Interviewer: The target is an ATPase from a Saprospiraceae bacterium: MQKIIITGPESTGKTTLAKQLAERFDGIWIEEYARTYIQKINRLYEEKDLLLIAQEQLRQMEAKEKTNPEYLFCDTGLLVLKVWSLYKYKRCDPWIVEKLAQQKVTLYFLCGIDVPWEFDVQREHPQQRTELYQIYKAELQKLKTPFVELSGNATERLNVASAIITCLAKIPKDRH

The starting binder is a 68-residue minibinder: EEEEEEEEEEEEEEEREELIMMLFRMLSKMAKKLVKAVKKGGEEVEEIVEETAEEFLDLLEEIERRRQ

A model of the two together, with the target as the first chain:
Amino acid sequence: MQKIIITGPESTGKTTLAKQLAERFDGIWIEEYARTYIQKINRLYEEKDLLLIAQEQLRQMEAKEKTNPEYLFCDTGLLVLKVWSLYKYKRCDPWIVEKLAQQKVTLYFLCGIDVPWEFDVQREHPQQRTELYQIYKAELQKLKTPFVELSGNATERLNVASAIITCLAKIPKDRH
Amino acid sequence: EEEEEEEEEEEEEEEREELIMMLFRMLSKMAKKLVKAVKKGGEEVEEIVEETAEEFLDLLEEIERRRQ
Repeated sequence: MQKIIITGPESTGKTTLAKQLAERFDGIWIEEYARTYIQKINRLYEEKDLLLIAQEQLRQMEAKEKTNPEYLFCDTGLLVLKVWSLYKYKRCDPWIVEKLAQQKVTLYFLCGIDVPWEFDVQREHPQQRTELYQIYKAELQKLKTPFVELSGNATERLNVASAIITCLAKIPKDRH
Repeated sequence: EEEEEEEEEEEEEEEREELIMMLFRMLSKMAKKLVKAVKKGGEEVEEIVEETAEEFLDLLEEIERRRQ
């Protein structure tokens, strides 16, 4: 099984890329749970909500992993919860840190911010994407998992990501 | 006996980290080539994929040969 996580700041095309890769490789797509959670609560989210989101996100990922698919494409995974914890609160729940480090991930794709700014109800300034991108990159560098930064338009990113995944499939020991 | 097990675990951990770093470097080089190839219409993409996979397999065989 190849477990691939698509991550990066908001409005960088993560969800679109994850869906397109799942279609191309006949894989399982795992949606970002945070969107569902935030829509359900009738209040501003708090630091404790990030832990609750992370717990349910991990549960959903593990449930799909048990079906032993050839490819699993996760929209953001757990890393986003750590990045937002650090960005807003300058700390992160040890549970999230521990579970993120324990995950067996084949590869991360880090979606770049070189796509045009798009209107989003949660976006205040493009500068937040730049700051968040640096945090994502710094945290990925701490993980013992390879990551690849993606740039260009949506088609270019899909084609680059697809080629990398195809290359990994040619390396027998990568399946582990 | 416990020292031998700890030393063996450290060697295995170091080997895994080396392989991960090799893969990371290979993927980084590949991604740069792929960006250029995709912008030119994608004709070289399959060649880049094949060459990169062969390069990594050759590196793995070299490591195995040195370790016998």

Where do they meet?

Designer: The binder's two helices lie along a target helix running through Val160, Ala163, Ile164 and Cys167, and reach the loops around Pro146 and Ile171. Residues numbered above 100 are the target's, and all mutations are in the binder. Structures and outcomes alike are computed, not measured, with each effect judged by comparing modelled interfaces.

Interviewer: With that design as the baseline, what happens to binding in the Leu27 to His variant?

Designer: It likely drops sharply. Leu27, on the first helix, rests against the target's Leu168, and with histidine no reliable binding pose emerges. A polar ring probably suits that greasy spot poorly.

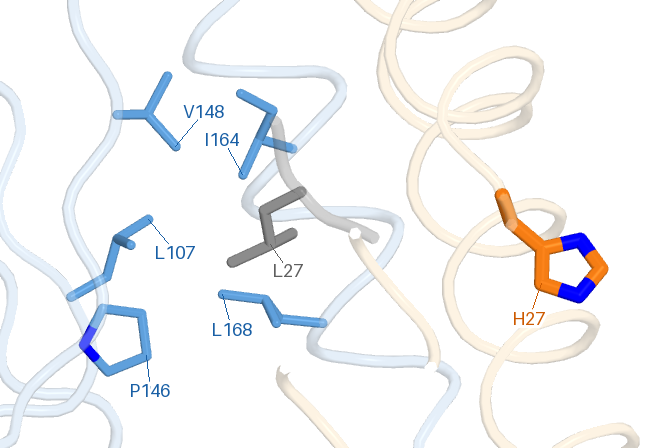
Leu27 to His, overlaid on the baseline pose near Pro146, Ile164 and Leu168, with the old side chain gray, the new orange and target residues blue. These views use one predicted model apiece and draw its polar contacts as dashes; only those that persist from model to model count as bonds in the text.

Interviewer: Is binding impaired by Glu64 to Gln?

Designer: No, it's predicted to be preserved. Neither side chain, late in the second helix, keeps steady contact with the target, so the charge seems dispensable here.

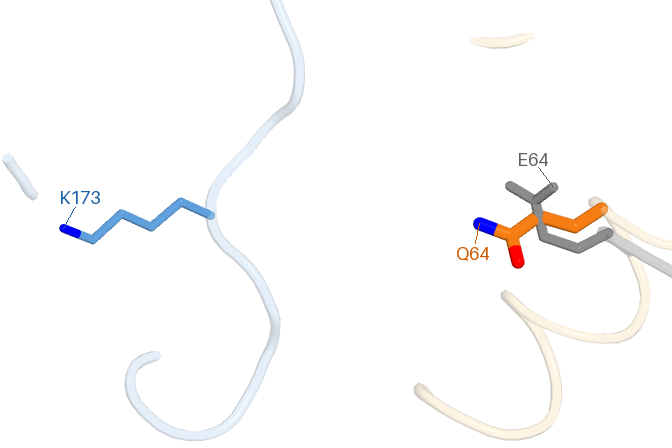
Glu64 to Gln, with the target's Lys173.

Interviewer: Does Leu23 to Tyr reduce affinity?

Designer: No, predicted affinity stays about level. Tyrosine keeps leucine's contact with Pro146 and adds Leu168, but Leu27 loses Leu168 and other contacts shuffle. The gains and losses may cancel, and Leu23 stays.

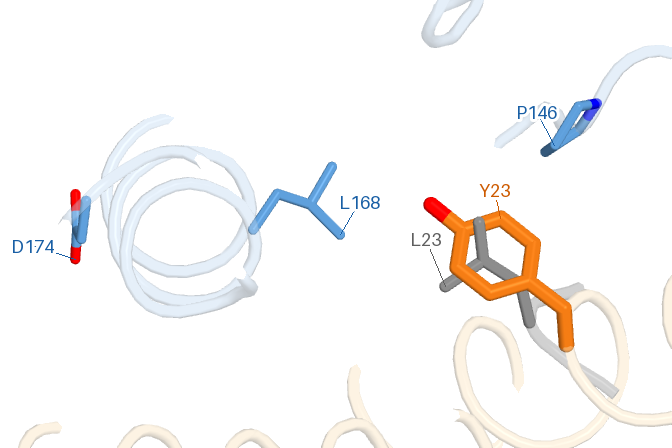
Leu23 to Tyr, with the target's Pro146 and Leu168.

Interviewer: What happens with Leu57 to Phe?

Designer: Binding likely goes down. Leucine sits against Pro172, whereas phenylalanine leans on Arg175 instead. The ring may be too bulky to settle beside the proline.

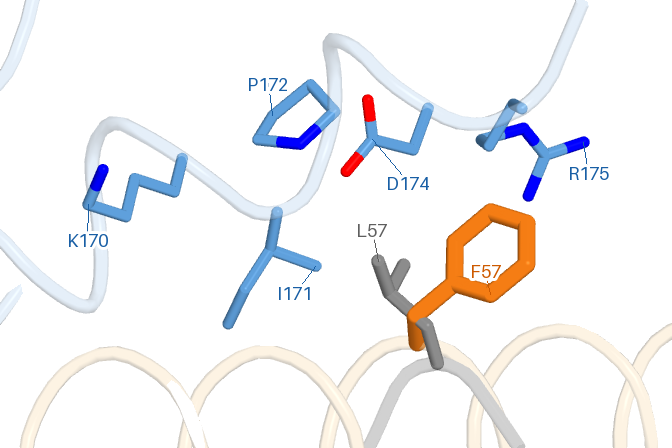
Leu57 to Phe, with the target's Pro172 and Arg175.

Interviewer: Is binding impaired by Met30 to Gln?

Designer: Yes, severely, in the prediction. Met30 lies against Ile164 and Cys167 in the middle of the site, and the variant has no dependable pose. Glutamine is similar in length, but burying its amide is probably costly.

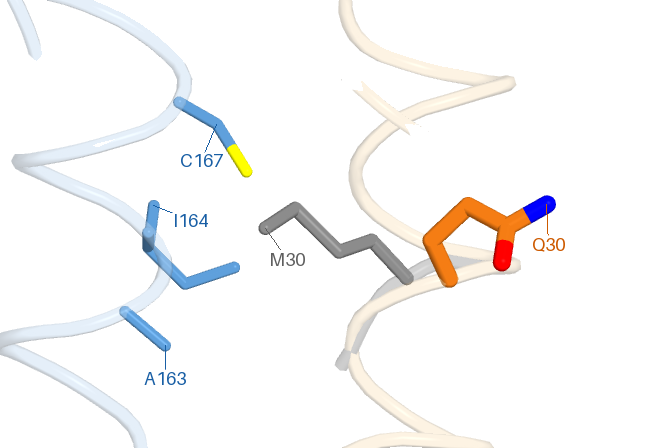
Met30 to Gln, with the target's Ile164 and Cys167.

Interviewer: Does Met30 to Arg reduce affinity?

Designer: Yes, predicted affinity falls steeply, again without a trustworthy pose. Ile164 and Cys167 offer nothing to balance a charge, which suggests the same need for a nonpolar side chain.

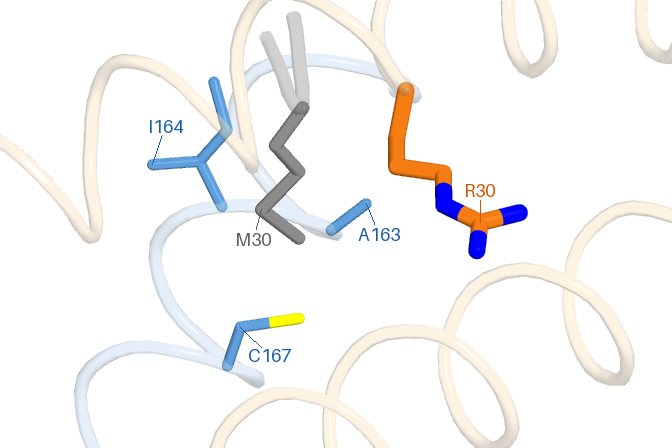
Met30 to Arg, with the target's Ala163, Ile164 and Cys167.

Interviewer: What happens when Phe24 to Ile comes with Val45 to Glu?

Designer: Binding likely falls a long way. Phe24 covers Pro146 and Phe147, Val45 only grazes Ala163, and the variant finds no convincing placement. Either the branched isoleucine or the new charge could be responsible.

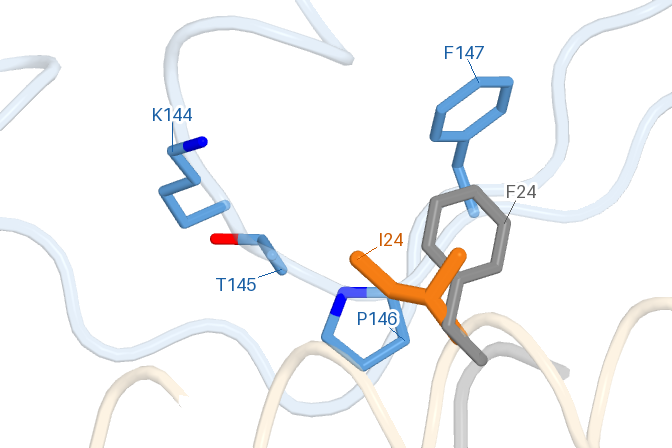
Phe24 to Ile, with the target's Pro146 and Phe147.

Interviewer: Is binding impaired by Leu23 to Glu plus Leu57 to Val?

Designer: No, it's expected to hold. Their contacts with Pro146 and Pro172, respectively, become faint, while Leu27 picks up Pro146 and Phe56 picks up Cys167, perhaps compensating. The baseline is unchanged.

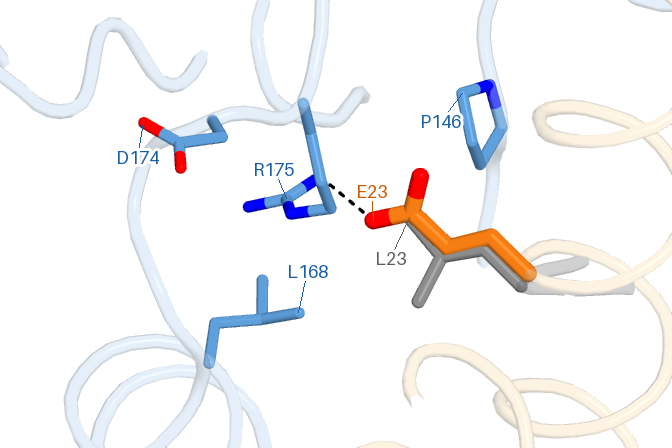
Leu23 to Glu, with the target's Pro146 and Leu168.

Interviewer: Does Ala53 to Phe reduce affinity?

Designer: Yes, the computed loss is large, and no pose is credible. Ala53 fits against Lys170, where there is probably no room for a ring.

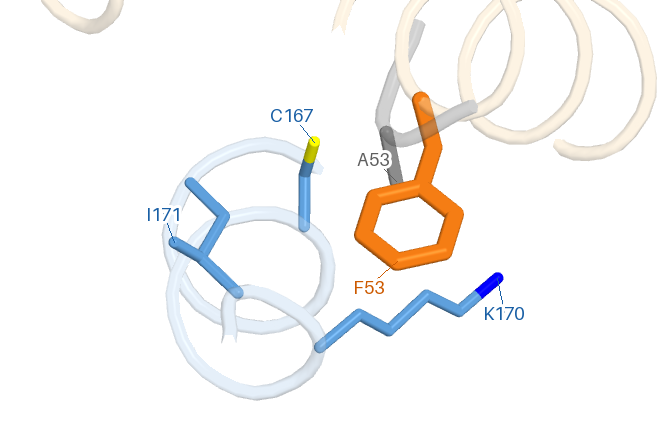
Ala53 to Phe, with the target's Cys167, Lys170 and Ile171.

Interviewer: What happens with Leu27 to Gln and Leu34 to Phe together?

Designer: Binding likely plummets. Leu27 normally meets Leu168, and Leu34 nestles among Val160, Ala163 and Ile164, but the variant cannot be placed reliably. Added polarity, added bulk or both might explain it.

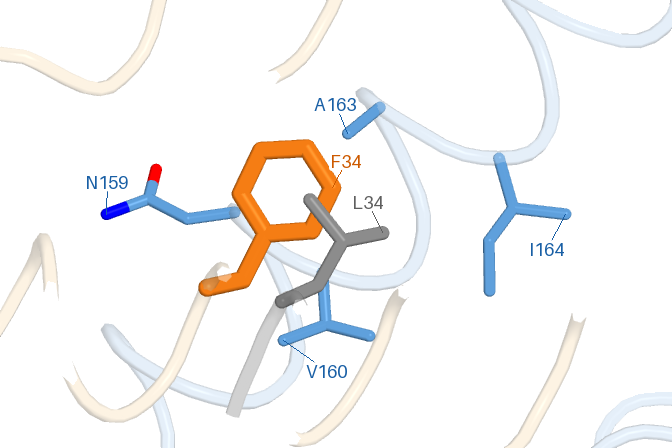
Leu34 to Phe, with the target's Asn159, Val160, Ala163 and Ile164.

Interviewer: Is binding impaired by Val49 to Ala?

Designer: Yes, heavily, as modelled. From the second helix, Val49 touches Ala163, Thr166, Cys167 and Lys170. Alanine yields no dependable pose, presumably because it leaves that space underfilled.

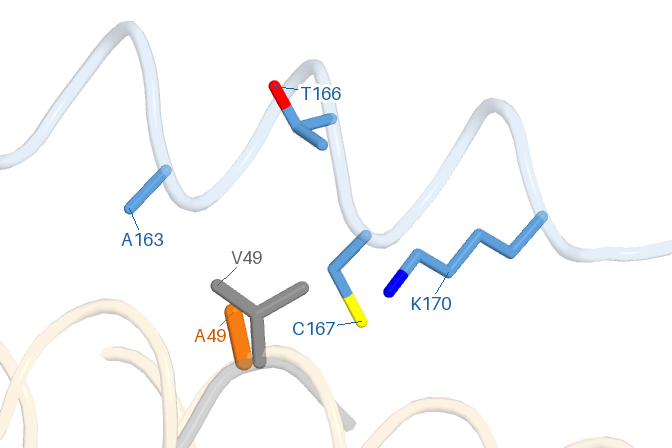
Val49 to Ala, with the target's Ala163, Thr166, Cys167 and Lys170.

Interviewer: Does Leu34 to Phe alone reduce affinity?

Designer: Yes, the predicted drop is steep, with the pose again uncertain. Phenylalanine is hydrophobic too, so its size or shape probably misfits the patch at Val160, Ala163 and Ile164. This mutation could account for the earlier pair's loss by itself, leaving Gln27's effect unknown.

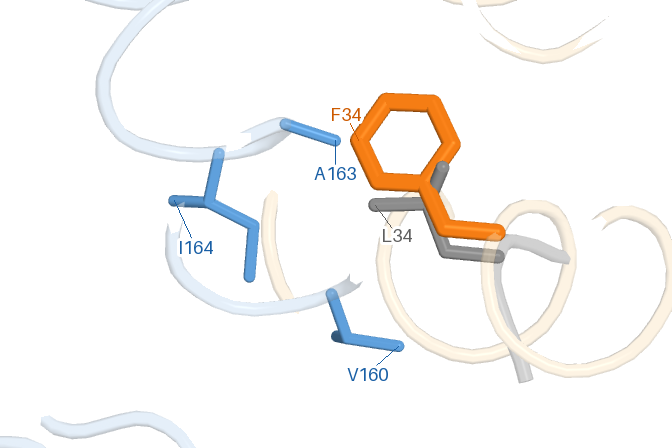
Leu34 to Phe, with the target's Val160, Ala163 and Ile164.

Interviewer: What happens with Lys39 to Gly?

Designer: Binding likely goes down. Lys39 lies against the oppositely charged Glu156, and glycine makes no lasting contact. It may also loosen the end of the first helix.

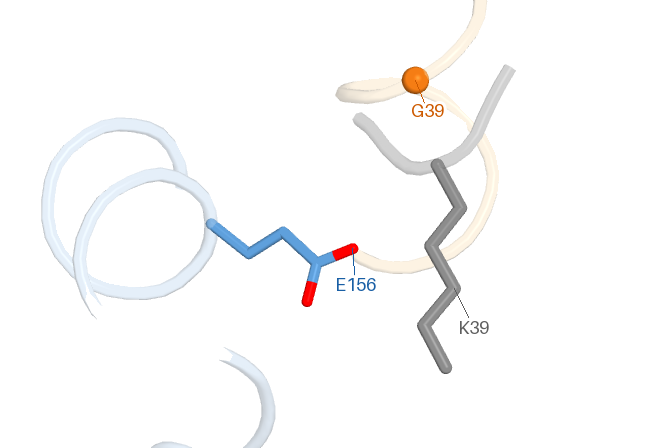
Lys39 to Gly, with the target's Glu156.

Interviewer: Is binding impaired by Met30 to Ile with Val38 to Ala?

Designer: Yes, it's predicted to suffer greatly, and no clear pose remains. Isoleucine may fit Ile164 and Cys167 less well than flexible methionine, and alanine may not span Glu156, Asn159 and Val160 as valine does. Their effects can't be separated.

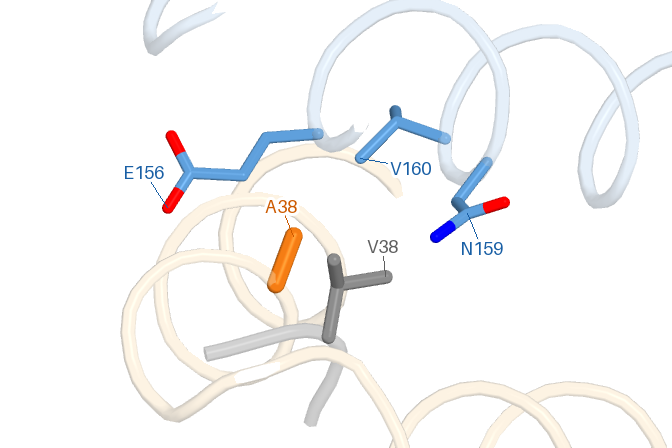
Val38 to Ala, with the target's Glu156, Asn159 and Val160.

Interviewer: Does Ile20 to Arg reduce affinity?

Designer: No, it raises predicted affinity, and this variant becomes the baseline. Isoleucine presses on Pro146, while arginine only brushes Pro146 and Lys144, a fellow positive charge. Those contacts don't explain the gain.

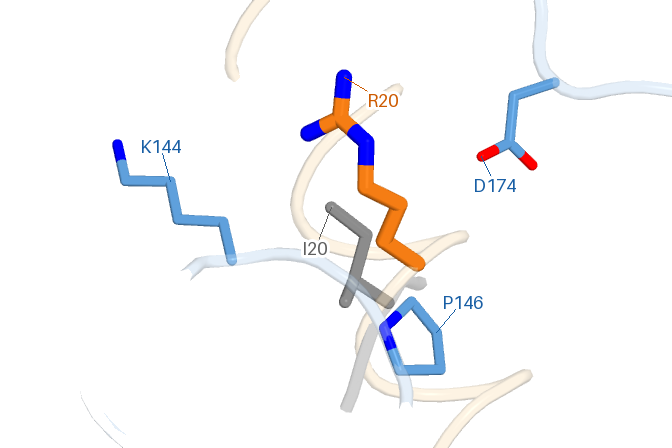
Ile20 to Arg, with the target's Lys144, Pro146 and Asp174.

Interviewer: What happens on adding Phe24 to Gln and Phe56 to Tyr?

Designer: Binding likely goes up, and both join Arg20 in the baseline. Gln24 keeps the Pro146 contact and trades packing against Phe147 for a hydrogen bond to its backbone. Tyr56 meets Ile171 as phenylalanine does. Leu23 touches Pro146, and Leu27 shifts from Leu168 to Pro146 and Val148. Satisfying a backbone group on the target's strand may help, but neither mutation can be credited alone.

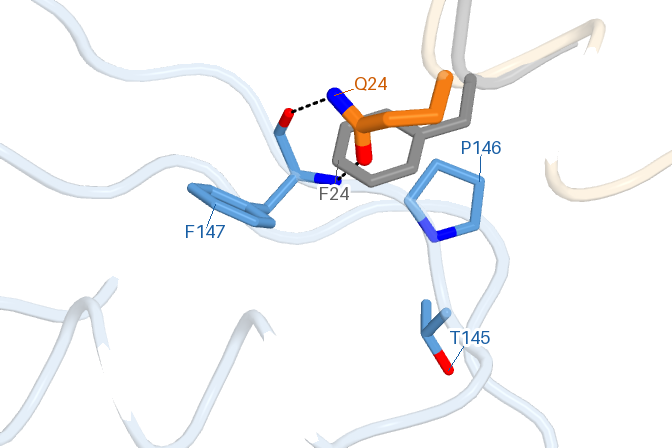
Phe24 to Gln, with the target's Thr145, Pro146 and Phe147.

Interviewer: Is binding impaired by Gln24 to Arg with Tyr56 to Asp?

Designer: Yes, the modelled loss is large and leaves no reliable pose, so the baseline stands. Arginine may disrupt the hydrogen bond to Phe147, and aspartate replaces the ring against Ile171 with a small charged group. Either could be costly.

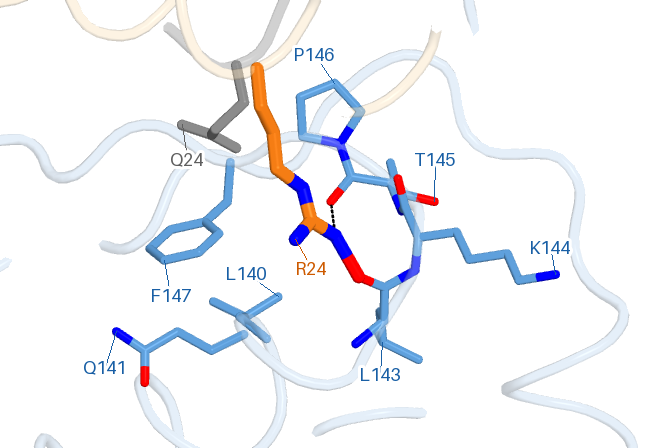
Gln24 to Arg, with the target's Lys144, Pro146 and Phe147.

Interviewer: Which design comes out best overall?

Designer: The one carrying Ile20 to Arg, Phe24 to Gln and Phe56 to Tyr. Its interface is confidently modelled, and it's predicted to bind better than the starting design.

Its sequence is: EEEEEEEEEEEEEEEREELRMMLQRMLSKMAKKLVKAVKKGGEEVEEIVEETAEEYLDLLEEIERRRQ

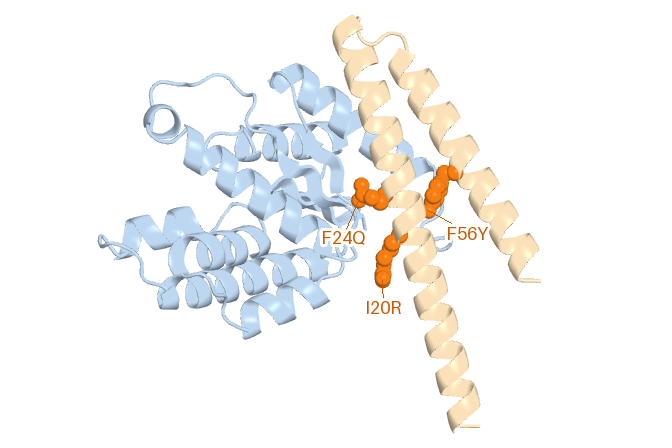
The final complex, with the target pale blue, the binder pale orange and side chains that differ from the start as orange spheres.

Interviewer: So what does this target want from a binder?

Designer: The predictions favor closely fitted nonpolar side chains along the target's helix: Met30 against Ile164 and Cys167, Leu34 against Val160 and Ala163, Val49 against Ala163 through Lys170, and little Ala53 against Lys170. Leu27 and Val38 flank this core, though the evidence for Val38 comes only from a paired change.

Toward the edges, they favor Arg20 and the combination of Gln24, bonding to the Phe147 backbone, with Tyr56 on Ile171. Lys39 is worth keeping opposite Glu156. Binder residues Glu13 and Glu64 also form salt bridges in the final model, with Lys144 and Arg175, although position 64 tolerates glutamine in the starting design. Position 23 also appears forgiving.

They argue against histidine at 27, polar or charged side chains at 30, phenylalanine at 34, 53 or 57, and trimming Val49 or Lys39.